A small, partly helical domain poses an awkward chemical problem: its leucines, isoleucines and methionines lie among polar and charged residues, so a binder must cover greasy surface without stranding groups that need water or a hydrogen-bond partner. The target here is an OmpR/PhoB-type domain-containing protein from Chloroflexota, possibly a single domain of it, and the binder is a nanobody. All structures and outcomes below are computed, and none has been measured.

Target sequence: MNINELDLLQSLMQQLGAVIAYSRLKQKAWGDTVVTDAAVHMAIRRLHKKLNCSNRKVRLIRDHRGIGYSLSIP

Starting nanobody: QVQLVETGGGLVQPGGSLRLSCTASGFDADSPIVTWYRQAPGKQRELVAVILIYPQMKNYTDSVRGRFTISRDNTKNMVYLQMNSLKPEDTAVYYCNVAPHTSWGQGTQVTVSS

Folding the sequences together gives this model.
Amino acid sequence: MNINELDLLQSLMQQLGAVIAYSRLKQKAWGDTVVTDAAVHMAIRRLHKKLNCSNRKVRLIRDHRGIGYSLSIP
Amino acid sequence: QVQLVETGGGLVQPGGSLRLSCTASGFDADSPIVTWYRQAPGKQRELVAVILIYPQMKNYTDSVRGRFTISRDNTKNMVYLQMNSLKPEDTAVYYCNVAPHTSWGQGTQVTVSS
Repeated sequence: MNINELDLLQSLMQQLGAVIAYSRLKQKAWGDTVVTDAAVHMAIRRLHKKLNCSNRKVRLIRDHRGIGYSLSIP
Repeated sequence: QVQLVETGGGLVQPGGSLRLSCTASGFDADSPIVTWYRQAPGKQRELVAVILIYPQMKNYTDSVRGRFTISRDNTKNMVYLQMNSLKPEDTAVYYCNVAPHTSWGQGTQVTVSS
């Protein structure tokens, strides 16, 4: 797991089940580096695959289109 | 189907400690997230603690931070909630849950006498 993916995961874990805006995720994982929404989406996709490397078919990270991402808590 | 069994509850004095255990029969090697919830009489069920199994990350609701510790053993078939410095407001039935499970277990009663 790379450092950007770990920073994203840590952000999602800090606000359990809350929707974290794309801008906040960009700031947390890339700091002052300007990145696109596409960069965030790609990093989240890679992170999600690593979280679901077992035989599970549940989406643990939910996309709230136009807003941000949340960690799906039971 | 996943079956959840919570154990370790009991009656303790304020300042006391308890360790709760969660056993899941669905072999939660496939469940990256385990949570503890609690429900006091007349209140809604509230989140207490969460553990992400890999990479291991933990978080807690503010009222228990520093007092409760969620953990999982290396066999990945047991999850614990160590509760220290217990207060009367911690009195509740405690439940564990695993994603993407939709059923709840019976829970375990924790009573902290005032």

Numbering runs sequentially along each chain rather than following an antibody scheme. Each round mutates the parent sequence, the best nanobody so far, and mutations carry forward only if the variant outperforms it.

## Round 1: Three loops

Ala29→Lys + Met57→Val + Thr102→Asp alters CDR1, CDR2 and CDR3, respectively. The starting nanobody has no reliable pose, so the old residues have no known partners. Predicted affinity is lower. The variant also lacks a dependable pose, leaving no contacts to explain why.

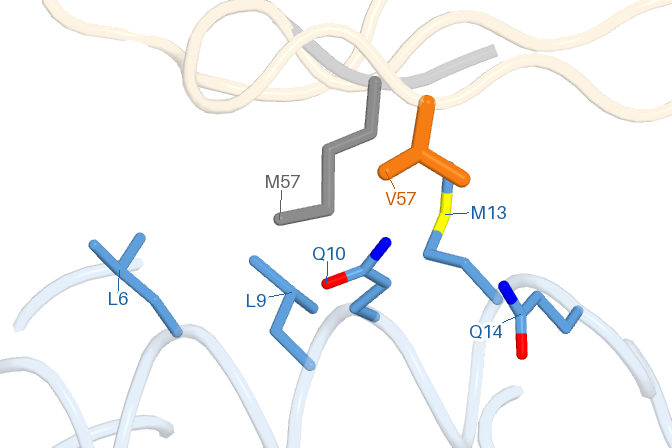
Met57→Val near target Leu9, Gln10 and Met13, with the old side chain gray, the new one orange and target residues blue. Dashes in these pictures mark polar contacts in a single prediction; the description keeps to bonds found in a majority of the models.

## Round 2: Positions 33 and 102

Ile33→Phe + Thr102→Asp changes two residues that likewise have no assignable contacts. The modelled interface improves, and this becomes the parent sequence. A credible pose appears, with Phe33 against target Met13, Leu60, Leu71 and Ile73, while Asp102 grazes target Pro74. A broad ring plausibly anchors this nonpolar patch, although the mutations are not tested separately.

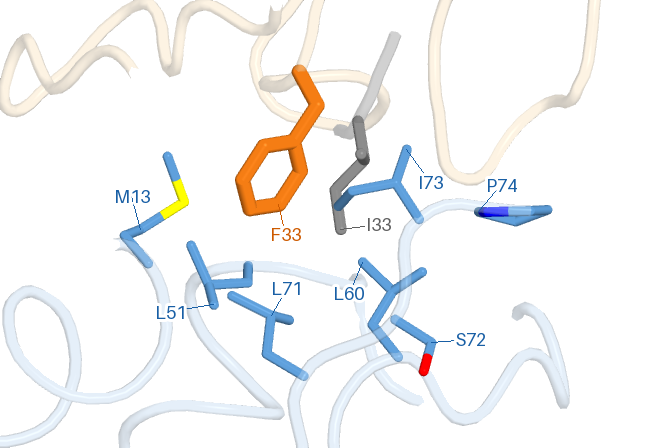
Ile33→Phe among target Met13, Leu60, Leu71 and Ile73.

## Round 3: Within CDR1

Asp30→Tyr + Pro32→Ile replaces residues that only brush target Arg56 and Leu51, respectively. Predicted affinity is essentially unchanged, so neither is kept. Tyr30 rests on target Asn52, and Ile32 on target Leu51 and Leu60. However, CDR2 loses contacts with target Gln14, Leu16 and Leu51, which may cancel the gain.

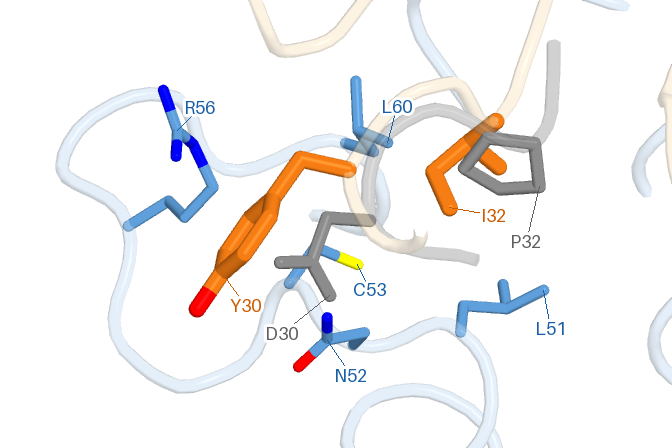
Asp30→Tyr + Pro32→Ile beside target Leu51, Asn52, Arg56 and Leu60.

## Round 4: Two prolines and an asparagine

Next comes Pro55→Leu + Asn59→Tyr + Pro100→Ile. Pro55 lies against target Met1, Leu6 and Leu9, and Pro100 against target Val58 and Leu60; Asn59 hydrogen-bonds to the target backbone at Met13 and Gln14. Predicted affinity decreases, and the pose becomes uncertain. Losing either the amide's bonds or the prolines' stiffness could be responsible.

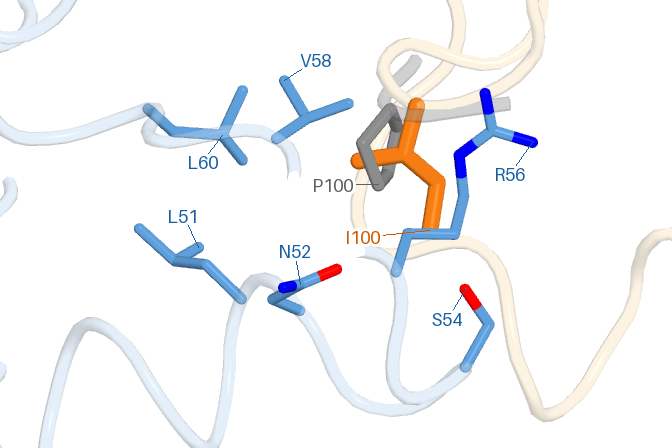
Pro100→Ile near target Arg56, Val58 and Leu60.

## Round 5: Positions 32, 55 and 57

In Pro32→Ile + Pro55→Arg + Met57→Val, Pro32 starts with a glancing contact to target Leu51. Pro55 covers target Met1, Leu6 and Leu9, and Met57 covers target Leu9, Gln10 and Met13.

Predicted affinity is higher, and all three mutations carry forward. The pose shifts, placing Ile32 against target Met1, Lys50 and Leu51, and Val57 against target Gln10 and Met13. Arg55 lies along target Leu6, forms a salt bridge with Asp7 and hydrogen-bonds to Gln10. Arginine seems well suited to this mixed helix face, offering a hydrocarbon stem and a charged tip, but the credit is shared.

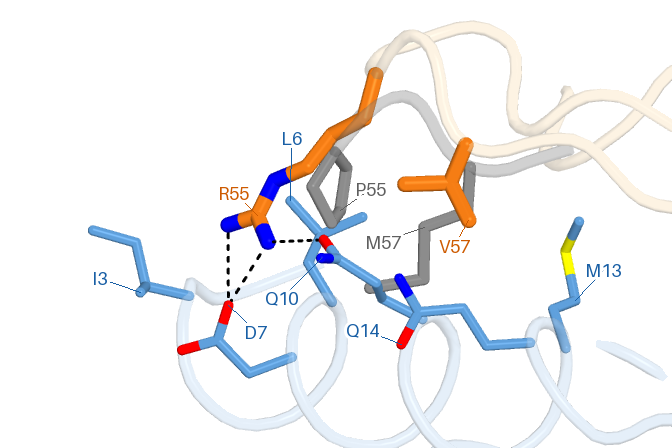
Pro55→Arg + Met57→Val near target Leu6, Asp7, Gln10 and Met13, with the old binder overlaid on the new pose.

## Round 6: Within CDR2

Arg55→Ser + Val57→Ile shortens the side chain engaging target Leu6, Asp7 and Gln10, and enlarges the one on target Gln10 and Met13. The modelled interface deteriorates sharply, and no trustworthy pose remains. Serine cannot make the salt bridge, and isoleucine may crowd the helix.

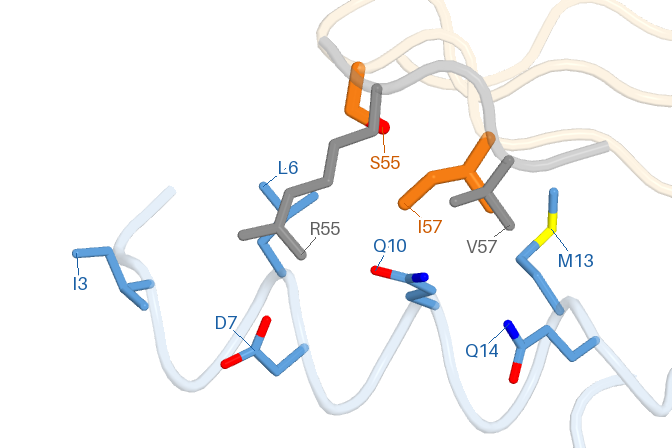
Arg55→Ser + Val57→Ile beside target Asp7, Gln10 and Met13.

## Round 7: Smaller side chains

Arg55→Ser + Pro100→Gly removes the same arginine, along with a proline now resting on target Lys50, Leu51 and Cys53. Predicted affinity is lower. Ser55 retains a hydrogen bond to target Gln10, but the salt bridge is gone and Gly100 makes no lasting contact. Because a pose survives here, Ile57 probably contributed to the larger loss in round 6.

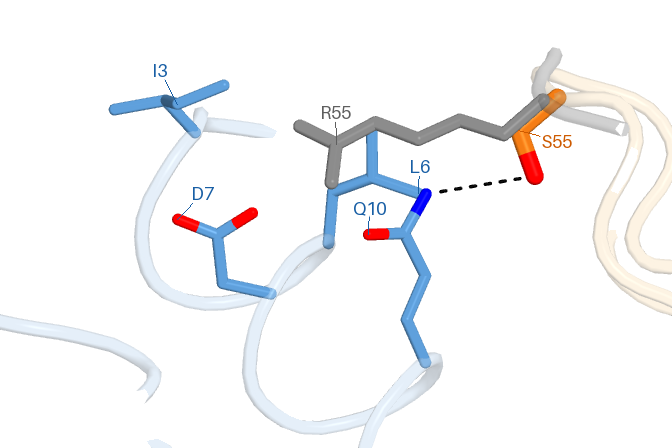
Arg55→Ser near target Leu6, Asp7 and Gln10.

## Round 8: Positions 58 and 100

Lys58→Ser + Pro100→Tyr replaces a lysine with no steady partner and the proline on target Lys50, Leu51 and Cys53. Predicted affinity holds level, and the parent sequence stays. Ser58 skims target Met13, while Tyr100 settles on target Arg56, Val58 and Pro74, apparently trading one patch for another.

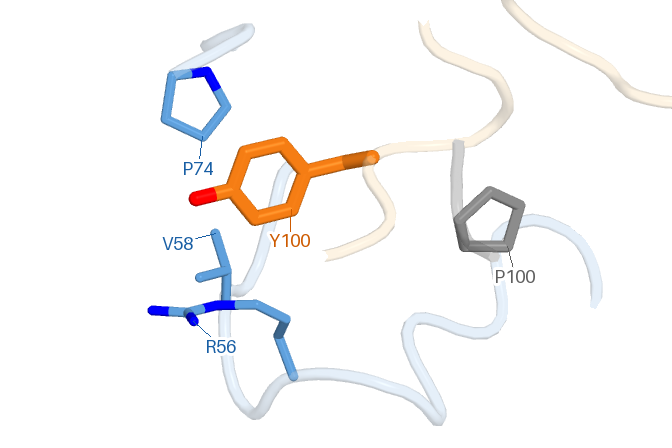
Pro100→Tyr with target Arg56, Val58 and Pro74, the old binder overlaid on the new pose.

## Round 9: A hydroxyl, an isomer and a reversion

The mutations are Phe33→Tyr + Leu52→Ile + Asp102→Thr. Phe33 contacts target Leu51 and Ile73, Leu52 covers target Leu9, Gln10 and Met13, and Asp102 lightly touches target Ser54 and Arg56. The modelled interface is about as good as before, so nothing is adopted. Tyr33 keeps the ring's partners and adds target Met13, Ile52 matches leucine's contacts, and Thr102 stays marginal. Preserving size and character seems sufficient here.

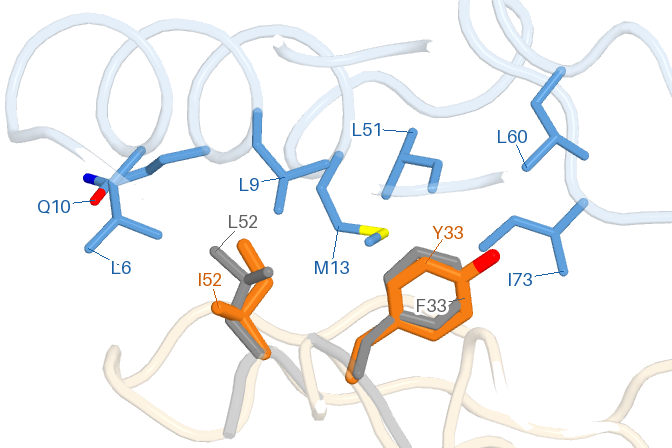
Phe33→Tyr + Leu52→Ile among target Leu9, Met13, Leu51 and Ile73.

## Round 10: Positions 33, 52 and 59

Phe33→Ile + Leu52→Lys + Asn59→Phe revisits the ring on target Leu51 and Ile73 and the leucine on target Leu9, Gln10 and Met13. Asn59 bonds to the target backbone at Met13 and Gln14 and touches Leu16. Predicted affinity decreases steeply, leaving no reliable pose. Removing the ring, putting charge on nonpolar surface and losing backbone bonds are all plausible causes.

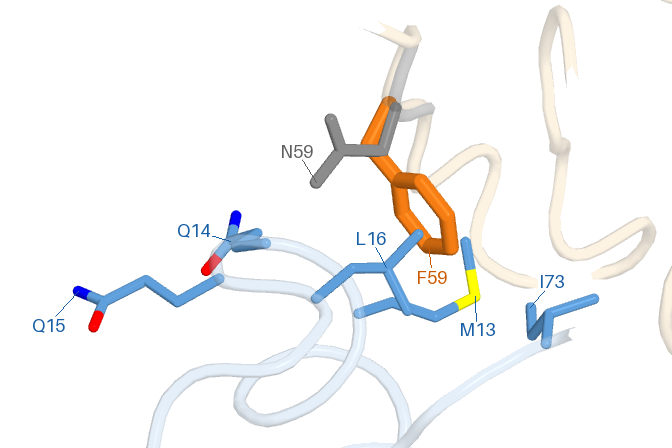
Asn59→Phe near target Met13, Gln14 and Leu16, with the variant overlaid on the earlier pose.

## Round 11: Two branched residues

Ile32→Arg + Val57→Ile alters the residues packed on target Met1, Lys50 and Leu51, and on target Gln10 and Met13, respectively. Predicted affinity is much lower, and the pose is again unresolved. Arg32 would bring positive charge near target Lys50, while Ile57 is suspect for a second time.

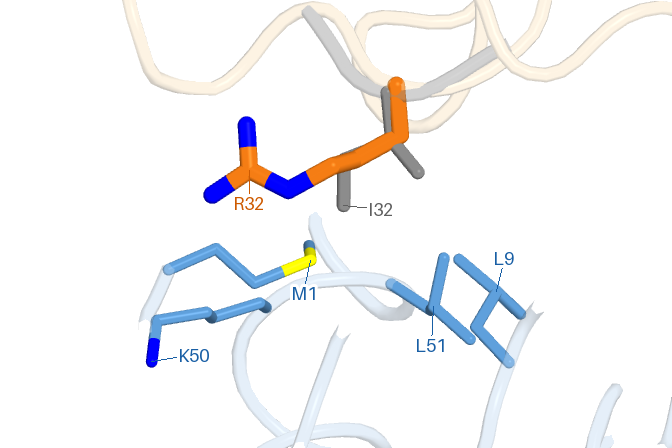
Ile32→Arg near target Met1, Lys50 and Leu51, with the variant overlaid on the earlier pose.

## Round 12: Positions 29, 31 and 54

Ala29→Lys + Ser31→Leu + Tyr54→Arg changes three residues with no persistent target contact. Predicted affinity increases, giving a new parent sequence. Arg54 reaches target Leu6, and the binder's Asp102 now packs against target Arg56. These additions may explain the gain, though Lys29 and Leu31, still without partners, could help indirectly.

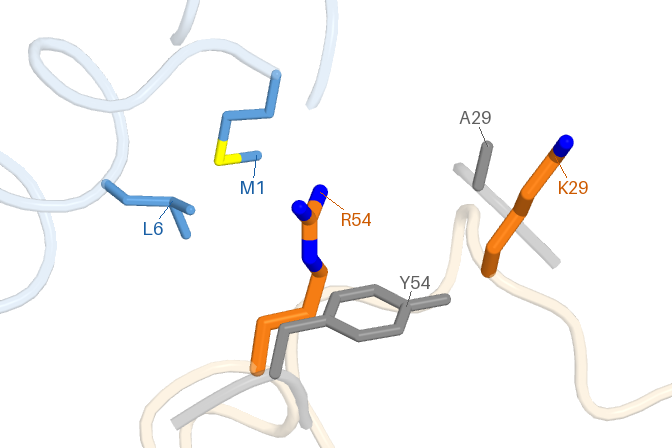
Tyr54→Arg + Ala29→Lys, shown with target Met1 and Leu6.

## Round 13: Position 57 and CDR3

In Val57→Ser + Pro100→Trp + Asp102→Glu, the valine covers target Gln10 and Met13, the proline grazes target Lys50, Leu51 and Arg56, and the aspartate forms a salt bridge with that arginine. The modelled interface deteriorates markedly. Ser57 hydrogen-bonds to target Gln10 but leaves Met13, Trp100 rests on target Cys53, and Glu102 merely brushes target Val58. The new hydrogen bond presumably cannot repay the lost packing and salt bridge.

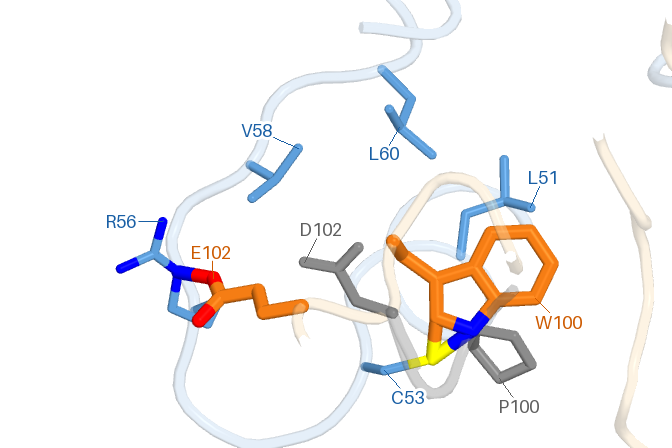
Pro100→Trp + Asp102→Glu near target Cys53, Arg56 and Val58, with the old binder overlaid on the new pose.

## Round 14: Two aromatics and a serine

Arg55→Phe + Lys58→Ser + Ala99→Trp replaces the arginine on target Leu6, Asp7 and Gln10, plus residues skimming target Met13 and Arg56, respectively. Predicted affinity is far lower, with no convincing pose. Ser58 was tolerated in round 8, so suspicion falls on Phe55, which cannot pair with target Asp7, and on bulky Trp99.

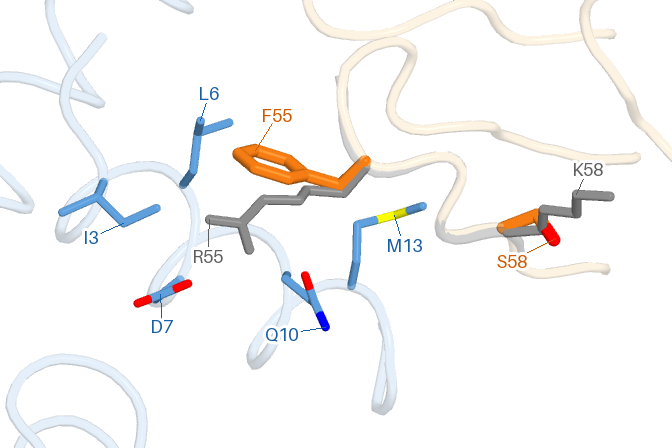
Arg55→Phe + Lys58→Ser near target Asp7, Gln10 and Met13, with the variant overlaid on the earlier pose.

## Round 15: Positions 35, 52 and 59

This round tests Thr35→Asp + Leu52→Phe + Asn59→Gly. Thr35 just reaches target Ile73, Leu52 sits on target Leu9 and Gln10, and Asn59 bonds to the target's Met13 backbone and touches Leu16.

Predicted affinity decreases greatly. In a shifted pose, Asp35 forms a salt bridge with target Arg59, and Phe52 lies on target Met1, Leu6 and Leu9. Gly59 loses the backbone bond, and the binder's Ile32 leaves all three of its partners. The new contacts appear to cost more than they supply.

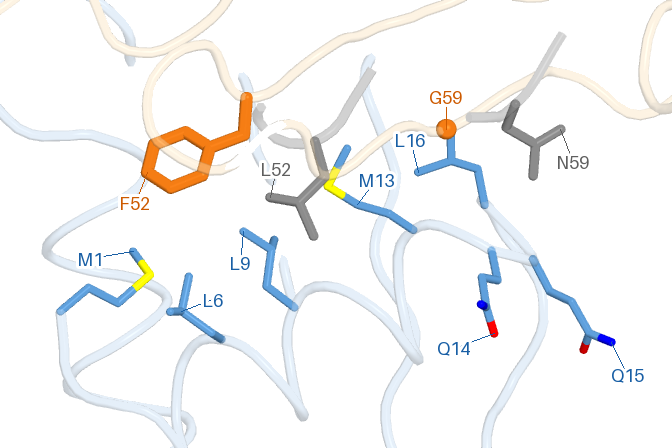
Leu52→Phe + Asn59→Gly near target Leu6, Leu9, Met13 and Leu16.

## Round 16: Positions 28 and 99

Asp28→Thr + Ala99→His replaces an aspartate without stable contacts and an alanine that grazes target Arg56. The modelled interface improves, and both mutations are kept. His99 packs on target Leu60, suggesting that a modest ring fills available space. Thr28 finds no partner, though an indirect contribution remains possible.

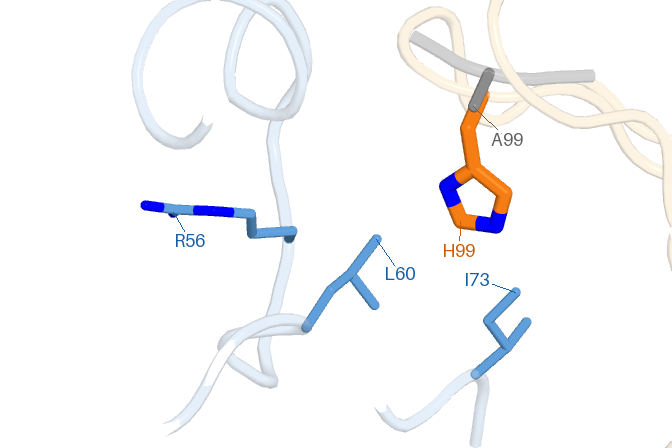
Ala99→His near target Arg56, Leu60 and Ile73.

## What this target asks of a binder

The best design combines the mutations from rounds 2, 5, 12 and 16. Its predicted affinity is far higher than the starting nanobody's, and its interface is modelled with confidence.

Final nanobody: QVQLVETGGGLVQPGGSLRLSCTASGFTKDLIFVTWYRQAPGKQRELVAVILIRRQVKNYTDSVRGRFTISRDNTKNMVYLQMNSLKPEDTAVYYCNVHPHDSWGQGTQVTVSS

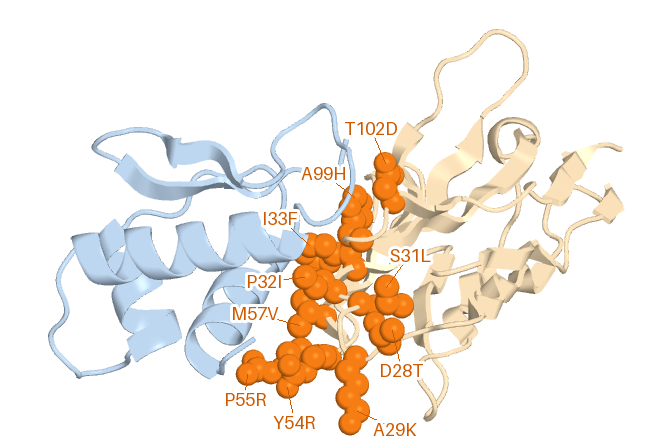
The final complex, with the target pale blue, the binder pale orange and side chains that differ from the start as orange spheres.

The predictions favor a nonpolar centre: an aromatic ring at binder position 33 against target Leu9, Met13, Leu51, Leu71 and Ile73, with Ile32 on target Met1, Lys50 and Leu51. Along the target's Gln10 and Met13 helix, they favor leucine or isoleucine at binder position 52 and compact valine at 57.

Polar groups fare best with specific partners: binder Arg55 with target Asp7 and Gln10, Asn59 with the target's Met13 backbone, and framework Tyr37 with the target's Pro74 backbone. Binder Val50, Arg54, His99 and Pro100 complete the packing, with tyrosine apparently acceptable at 100.

The predictions disfavor variants that remove Arg55 or Asn59, put isoleucine or serine at 57, introduce positive charge at 32 or 52, or place tryptophan at 99 or 100. Because those mutations always arrive with others, each warning is an inference.